Side-chain swaps in a minibinder against Cas2

The target is the CRISPR-associated protein Cas2 from Rhizobiaceae: MPPFILTFELVKKESAPLYRPLFRDLMRHGAHKYQLSCWLVNVANTAAEVHDYYQRFLLENDRLMVSELTHNHKHERYHKDTDSWIEANPPFR

The starting binder has 88 residues: DNRSLWDQLADAVRDLDRRYAAAKARGESTGEAVDAFLAKAEYLLSQAPPDDPDVAIGILVVIDDYQDDPDPNAVRLRRELRRLLRAQ

Structure prediction before any mutation:
């Protein structure tokens, strides 16, 4: 399964109990938070599948965008674990 | 340790779940797994900036995951985690 960038904007605070299943799922699947509300995930084979999977945890007016991480990316000043995560979950293309 | 606080907490939760389940399967005490996690949770909370809820959110996930477990060490885990959160 290729890596995907998962980004969201939540209409309630992240600490709200109704988002607890979202964060439980992110933790269970080894999702990596690299910025505020920005995650790397490896749970499905297409961006649409990842989007449809995670929208289940969100409210009607929450915003969600999913994009495949490709080899054509650049990042700086992130934790070493971002590099390690991408190395363990490398882009397909 | 240059990992994010979320990743450090997630690793600690995976270690807790693995060690806890292994102890249960072998009929051994779950106390050491719980002790190790409580020490790590307290440390990570002490490192969290005031405006970063990640560690607190992850601790709430663990409380929920162990909420229905009657094991005395799971009862203690939930009680002590709630105490740590109140001290914030």

The site centers on a helical stretch of the target, where hydrophobic Phe23 and Met27 lie among Arg20, Arg24 and Arg28. Strands contribute His32, Lys33 and Trp39, and loops add Glu14, Ser15 and Asp81. The binder faces this surface mainly with helices 1 and 3.

All structures and effects on binding here come from computer prediction, not measurement. Each round alters the reference, meaning the best design so far.

Round 1. In the binder, Ala10 (helix 1) grazes the target's Met27, and Leu60 (helix 3) rests against its Arg20. What happens with glycine in place of Ala10 and lysine in place of Leu60?

Result: Computed binding hardly moves, and the reference stays. Gly10 still grazes Met27, and Lys60 lies against Arg20 despite their like charges. Binder Trp6 gains a hydrogen bond to the target's Ala31 backbone and binder Leu9 meets Met27, perhaps offsetting any repulsion.

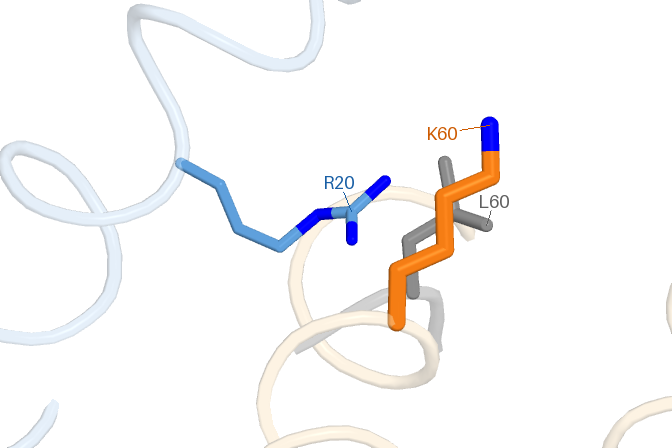
Lysine in place of Leu60 near the target's Arg20, with the old side chain gray, the new one orange and target residues blue. These views use one predicted model apiece and draw its polar contacts as dashes; the text follows the consensus of the predictions, so the two can differ.

Round 2. What about valine in place of Ala10, changing only that light contact with the target's Met27?

Result: Predicted stability is about the same, so the swap is set aside. Val10 packs against Met27, but binder Trp6 loses the target's Phe23, possibly an even trade.

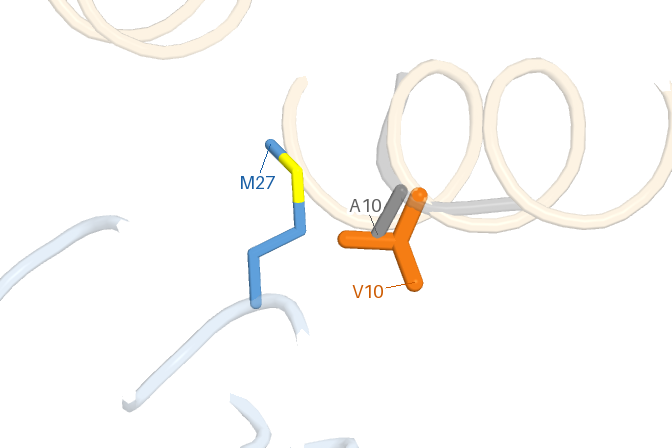
Valine in place of Ala10, with the target's Met27.

Round 3. Binder Trp6, in helix 1, contacts the target's Phe23, Met27 and Trp39. In helix 3, Leu60 touches the target's Arg20, Val61 touches Arg20, Phe23 and Arg24, and Asp64 forms a salt bridge with Arg20. What follows from phenylalanine in place of both Trp6 and Leu60, glutamate in place of Val61 and serine in place of Asp64?

Result: Computed binding drops steeply, and the model cannot place the binder reliably. A smaller ring at 6, a charge beside Phe23 and a missing salt bridge are all plausible causes, but none is isolated.

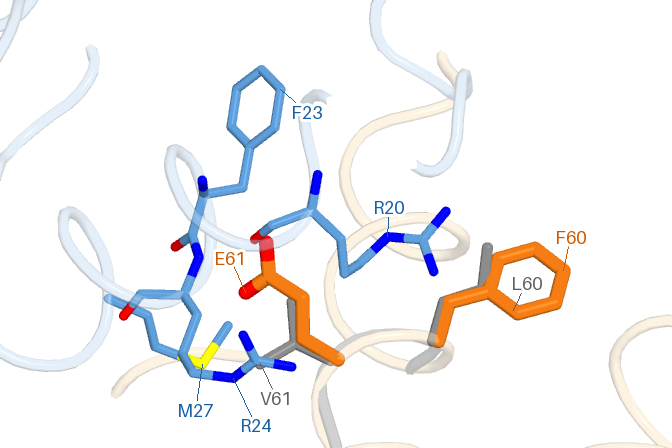
Glutamate in place of Val61 and phenylalanine in place of Leu60, overlaid on the reference pose with the target's Arg20, Phe23, Arg24 and Met27.

Round 4. Ala10 skims the target's Met27, while Asp11 (helix 1) and Ala36 (helix 2) make no lasting target contact. Asp54 (helix 3) pairs with the target's Lys33 and sits near its Glu14. How does the binder fare with proline in place of Ala10, glutamate in place of both Asp11 and Ala36, and serine in place of Asp54?

Result: The set is predicted to destabilize the complex greatly, leaving no trustworthy arrangement. Proline is a natural suspect because it interrupts a helix's backbone hydrogen bonds, though it is not tested alone.

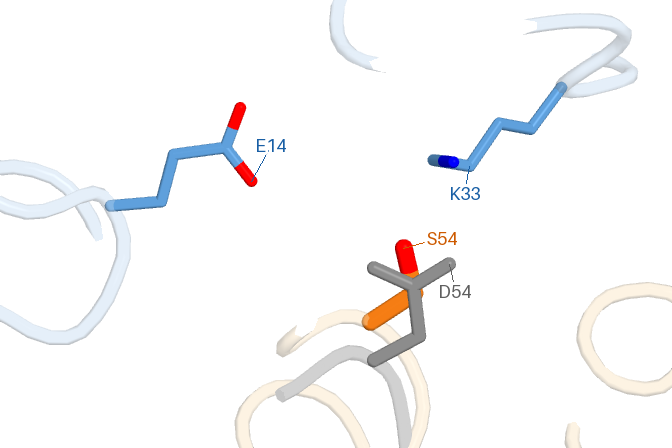
Serine in place of Asp54, with the target's Glu14 and Lys33.

Round 5. What does leucine in place of Asp64, the salt-bridge partner of the target's Arg20, do by itself?

Result: Computed binding falls sharply, and the binder's position becomes uncertain. An acid probably suits this arginine-rich surface better than a hydrocarbon side chain does.

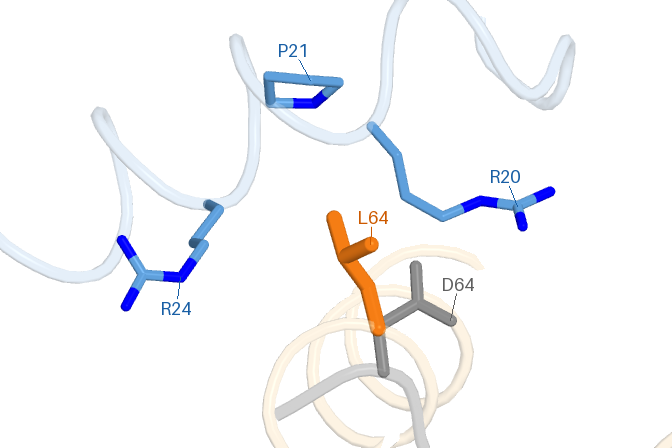
Leucine in place of Asp64, with the target's Arg20, Pro21 and Arg24.

Round 6. Leu60 leans on the target's Arg20. How does methionine in place of Leu60 compare?

Result: Computed binding is essentially level, and leucine stays. Met60 makes the same contact, suggesting that either side chain can lie along the arginine's hydrocarbon stem.

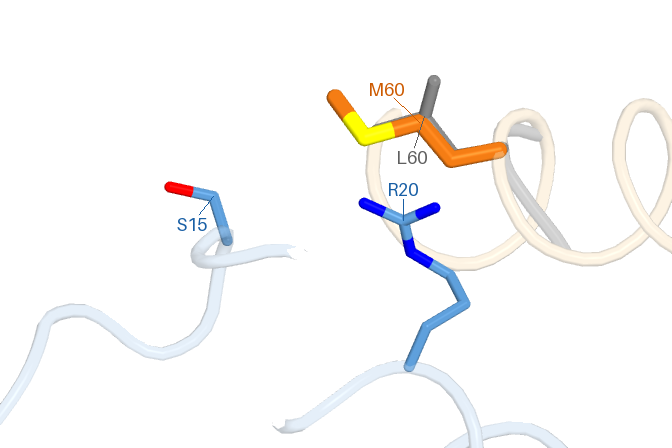
Methionine in place of Leu60, with the target's Ser15 and Arg20.

Round 7. Asp54 bridges to the target's Lys33 but is also close to its acidic Glu14. What happens with only serine in place of Asp54?

Result: Computed binding goes up, and this becomes the reference. Ser54 still touches Lys33, binder Asp52 takes over the salt bridge, and binder Trp6 and Leu9 gain contacts with the target's Lys33 and Met27, respectively. Serine probably relieves repulsion from Glu14 without leaving Lys33 unpaired. Alone, then, it does not explain round 4.

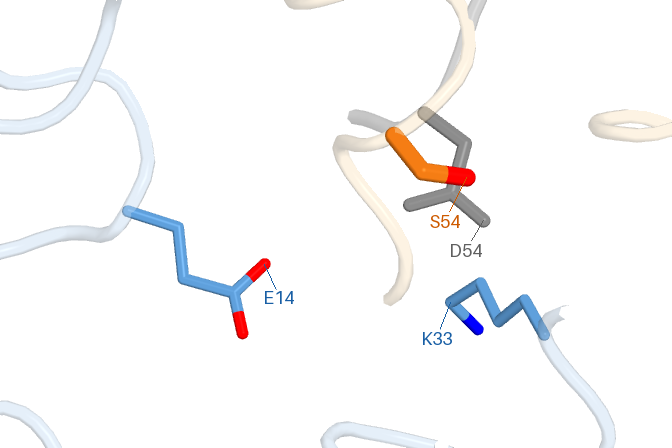
Serine in place of Asp54, beside the target's Glu14 and Lys33.

Round 8. Arg3, in the binder's opening loop, touches the target's Asp81, and Leu9, in helix 1, lies against its Met27. What comes of leucine in place of Arg3 and glutamine in place of Leu9?

Result: A large destabilization is predicted. Leu3 still reaches Asp81, but Gln9 only brushes Met27. Binder residues 52, 54 and 57 lose contacts with the target's Leu36, Lys33 and Ser15, respectively. Losing either the positive charge near Asp81 or leucine's fit against Met27 could be responsible.

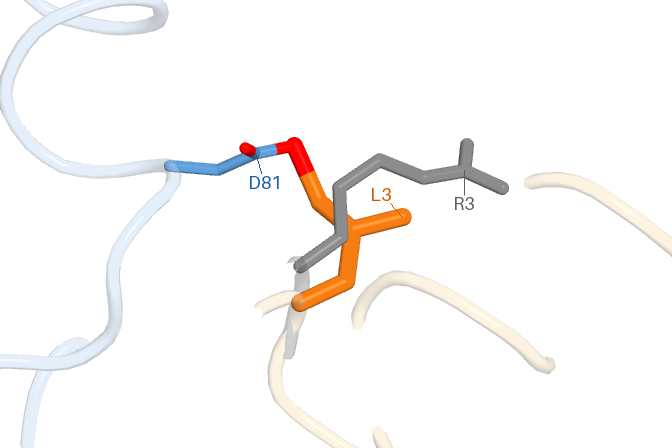
Leucine in place of Arg3, with the target's Asp81.

Round 9. And phenylalanine in place of Leu9, at that same contact with the target's Met27?

Result: Computed binding goes far down. Phe9 still meets Met27, so the contacts do not explain it. Position 9 may need leucine's shape as well as its hydrophobicity.

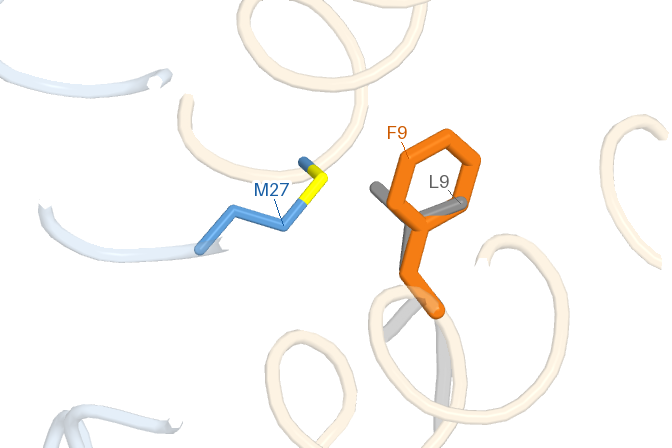
Phenylalanine in place of Leu9, with the target's Met27.

Round 10. Arg3 touches the target's Asp81, and Asp51, in a loop, grazes its Leu36. Ile57, in helix 3, contacts the target's Glu14, Ser15 and Phe23, while Asp64 now pairs with both Arg20 and Arg24. What is the effect of serine in place of Arg3, phenylalanine in place of Asp51, glycine in place of Ile57 and tyrosine in place of Asp64?

Result: The swaps are predicted to destabilize the complex severely, and no dependable pose emerges. Glycine removes the side chain that meets Phe23, and the acid at 64 is gone again, but the blame cannot be divided.

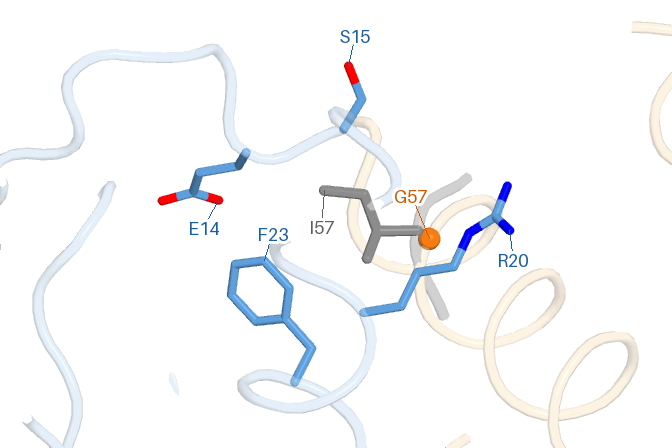
Glycine in place of Ile57, with the target's Glu14, Ser15, Arg20 and Phe23.

Round 11. Ala10 lightly touches the target's Met27, and Arg82, in helix 4, has no persistent target contact. What about valine in place of Ala10 together with glutamate in place of Arg82?

Result: Computed binding rises, and both swaps enter the reference. Val10 only grazes Met27, Glu82 finds no steady partner, and binder Asn2 gains contact with the target's Lys80. The charge reversal may suit the target's arginines, but valine's neutral showing in round 2 was on a different reference, so the credit remains open.

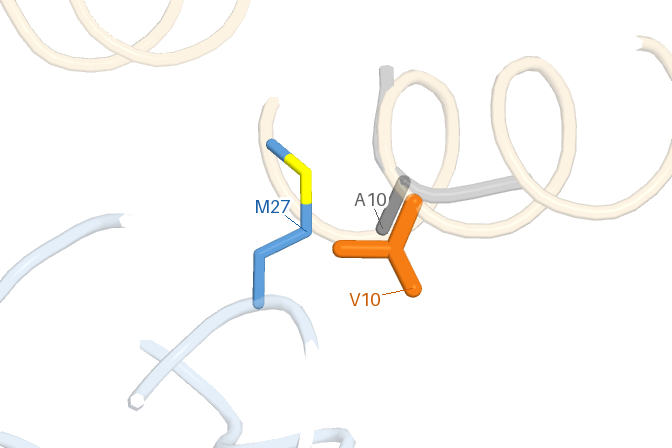
Valine in place of Ala10, beside the target's Met27.

Round 12. Ile57 sits against the target's Glu14, Ser15 and Phe23. What does glutamate in place of Ile57 do?

Result: Down goes computed binding, by a wide margin. Glu57 keeps all three contacts and adds a hydrogen bond to the Ser15 backbone, while binder Trp6, Val10 and Val61 gain packing. The cost of a negative charge between Glu14 and nonpolar Phe23 likely outweighs these additions.

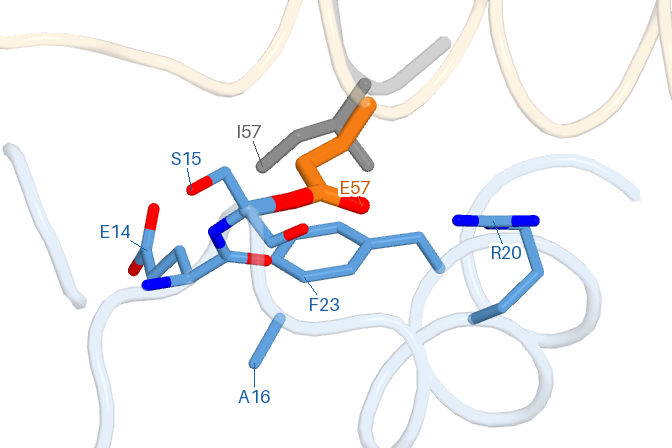
Glutamate in place of Ile57, with the target's Glu14, Ser15, Ala16, Arg20 and Phe23.

Round 13. Gly58, in helix 3, just reaches the target's Met27. What happens with methionine in place of Gly58?

Result: The modelled complex is far less stable, with no settled placement of the binder. There may be no room for a long side chain here.

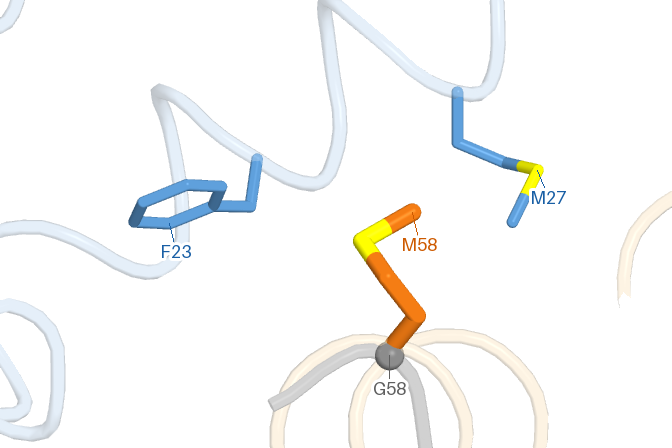
Methionine in place of Gly58, with the target's Phe23 and Met27.

Round 14. Tyr43, in helix 2, makes no regular contact with the target. What follows from glutamate in place of Tyr43?

Result: The swap is predicted to stabilize the complex and joins the reference. Glu43 has no steady target contact either, so any explanation is indirect, perhaps overall charge or the binder's own fold.

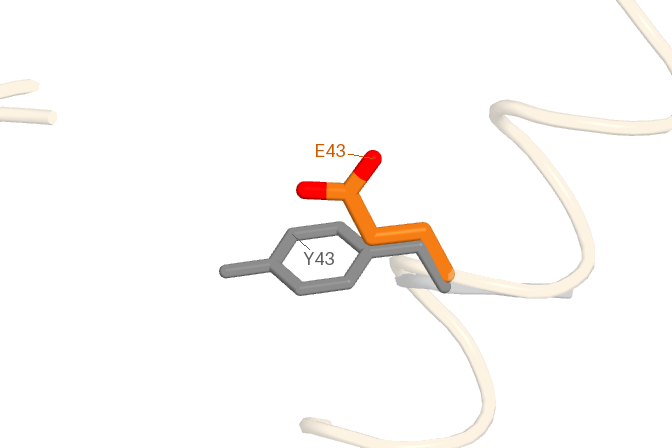
Glutamate in place of Tyr43, with no target residue close enough to show.

Round 15. Asp35 and Ala36 (helix 2), Asp71 (a loop) and Val75 (helix 4) all lack stable target contacts. What comes of glutamate in place of Asp35, aspartate in place of Ala36, asparagine in place of Asp71 and alanine in place of Val75?

Result: Computed binding goes up, and all four are kept, though none engages the target. Binder Val62 gains the target's Met27. However, Asp64 loses both salt bridges, Ile57 loses the target's Ser15, and binder Asp52 and Arg78 approach like charges on the target's Glu14 and Arg20. The interface seems to shift, but these contacts do not account for the gain.

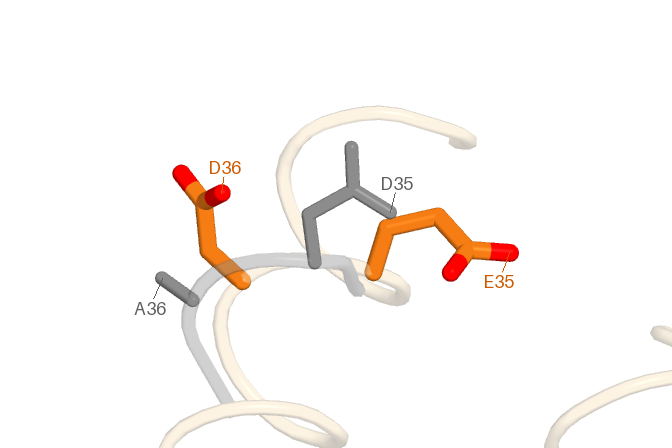
Glutamate in place of Asp35 and aspartate in place of Ala36, with no target residue near enough to draw.

Round 16. In helix 3, Val62 touches the target's Met27 and Asp65 bridges to its Arg24 and Arg28. In helix 4, Glu82 now pairs with the target's Arg20, and Leu85 contacts its Ser15, with a backbone hydrogen bond. How does the binder fare with alanine in place of Val62, asparagine in place of Asp65, lysine in place of Glu82 and tyrosine in place of Leu85?

Result: Computed binding plunges, and the model finds no convincing pose. Removing two acids that face arginines is a likely cause, although the other swaps may contribute.

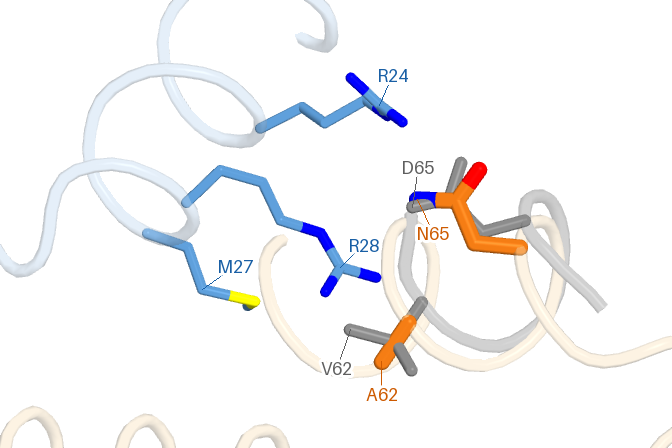
Asparagine in place of Asp65 and alanine in place of Val62, overlaid on the reference pose with the target's Arg24, Met27 and Arg28.

The best design is the reference from round 15, which carries Val10, Glu35, Asp36, Glu43, Ser54, Asn71, Ala75 and Glu82. Its interface is modelled with confidence, and it is predicted to bind far better than the start: DNRSLWDQLVDAVRDLDRRYAAAKARGESTGEAVEDFLAKAEELLSQAPPDDPSVAIGILVVIDDYQDDPNPNAARLRRELERLLRAQ

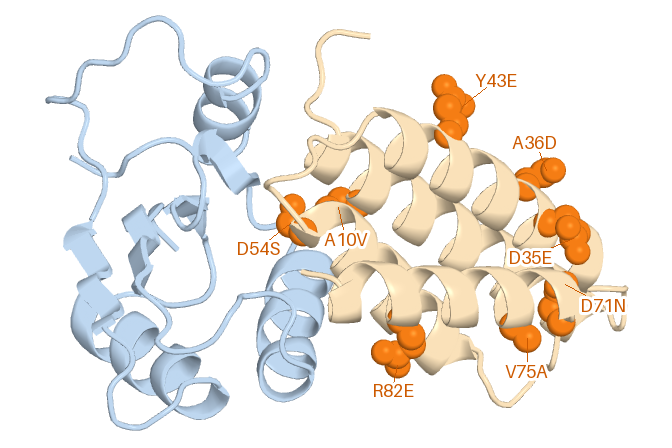
The whole final complex, with the target pale blue, the binder pale orange and side chains that differ from the start as orange spheres.

Against this target, the predictions favor a close-fitting nonpolar center bordered by acids. Binder Trp6, Leu9, Val10, Val13 and Val62 gather around the target's Met27, with Trp6 also reaching Trp39. Binder Ile57 covers the target's Phe23, and Leu60 and Val61 lie against its arginines. Positions 10 and 60 allow some variety, whereas leucine is preferred at 9 and glycine at 58.

Around that center, binder Asp17, Asp65 and Glu82 pair with the target's Arg20, Arg24 and Arg28, and binder Asp52 pairs with its Lys33. Asp64 is worth keeping, since every variant replacing it fares much worse, although its salt bridges are absent from the best design. The predictions argue against acids at 54 and 57 beside the target's Glu14, bulky replacements at 9 and 58 and, less certainly, proline in helix 1.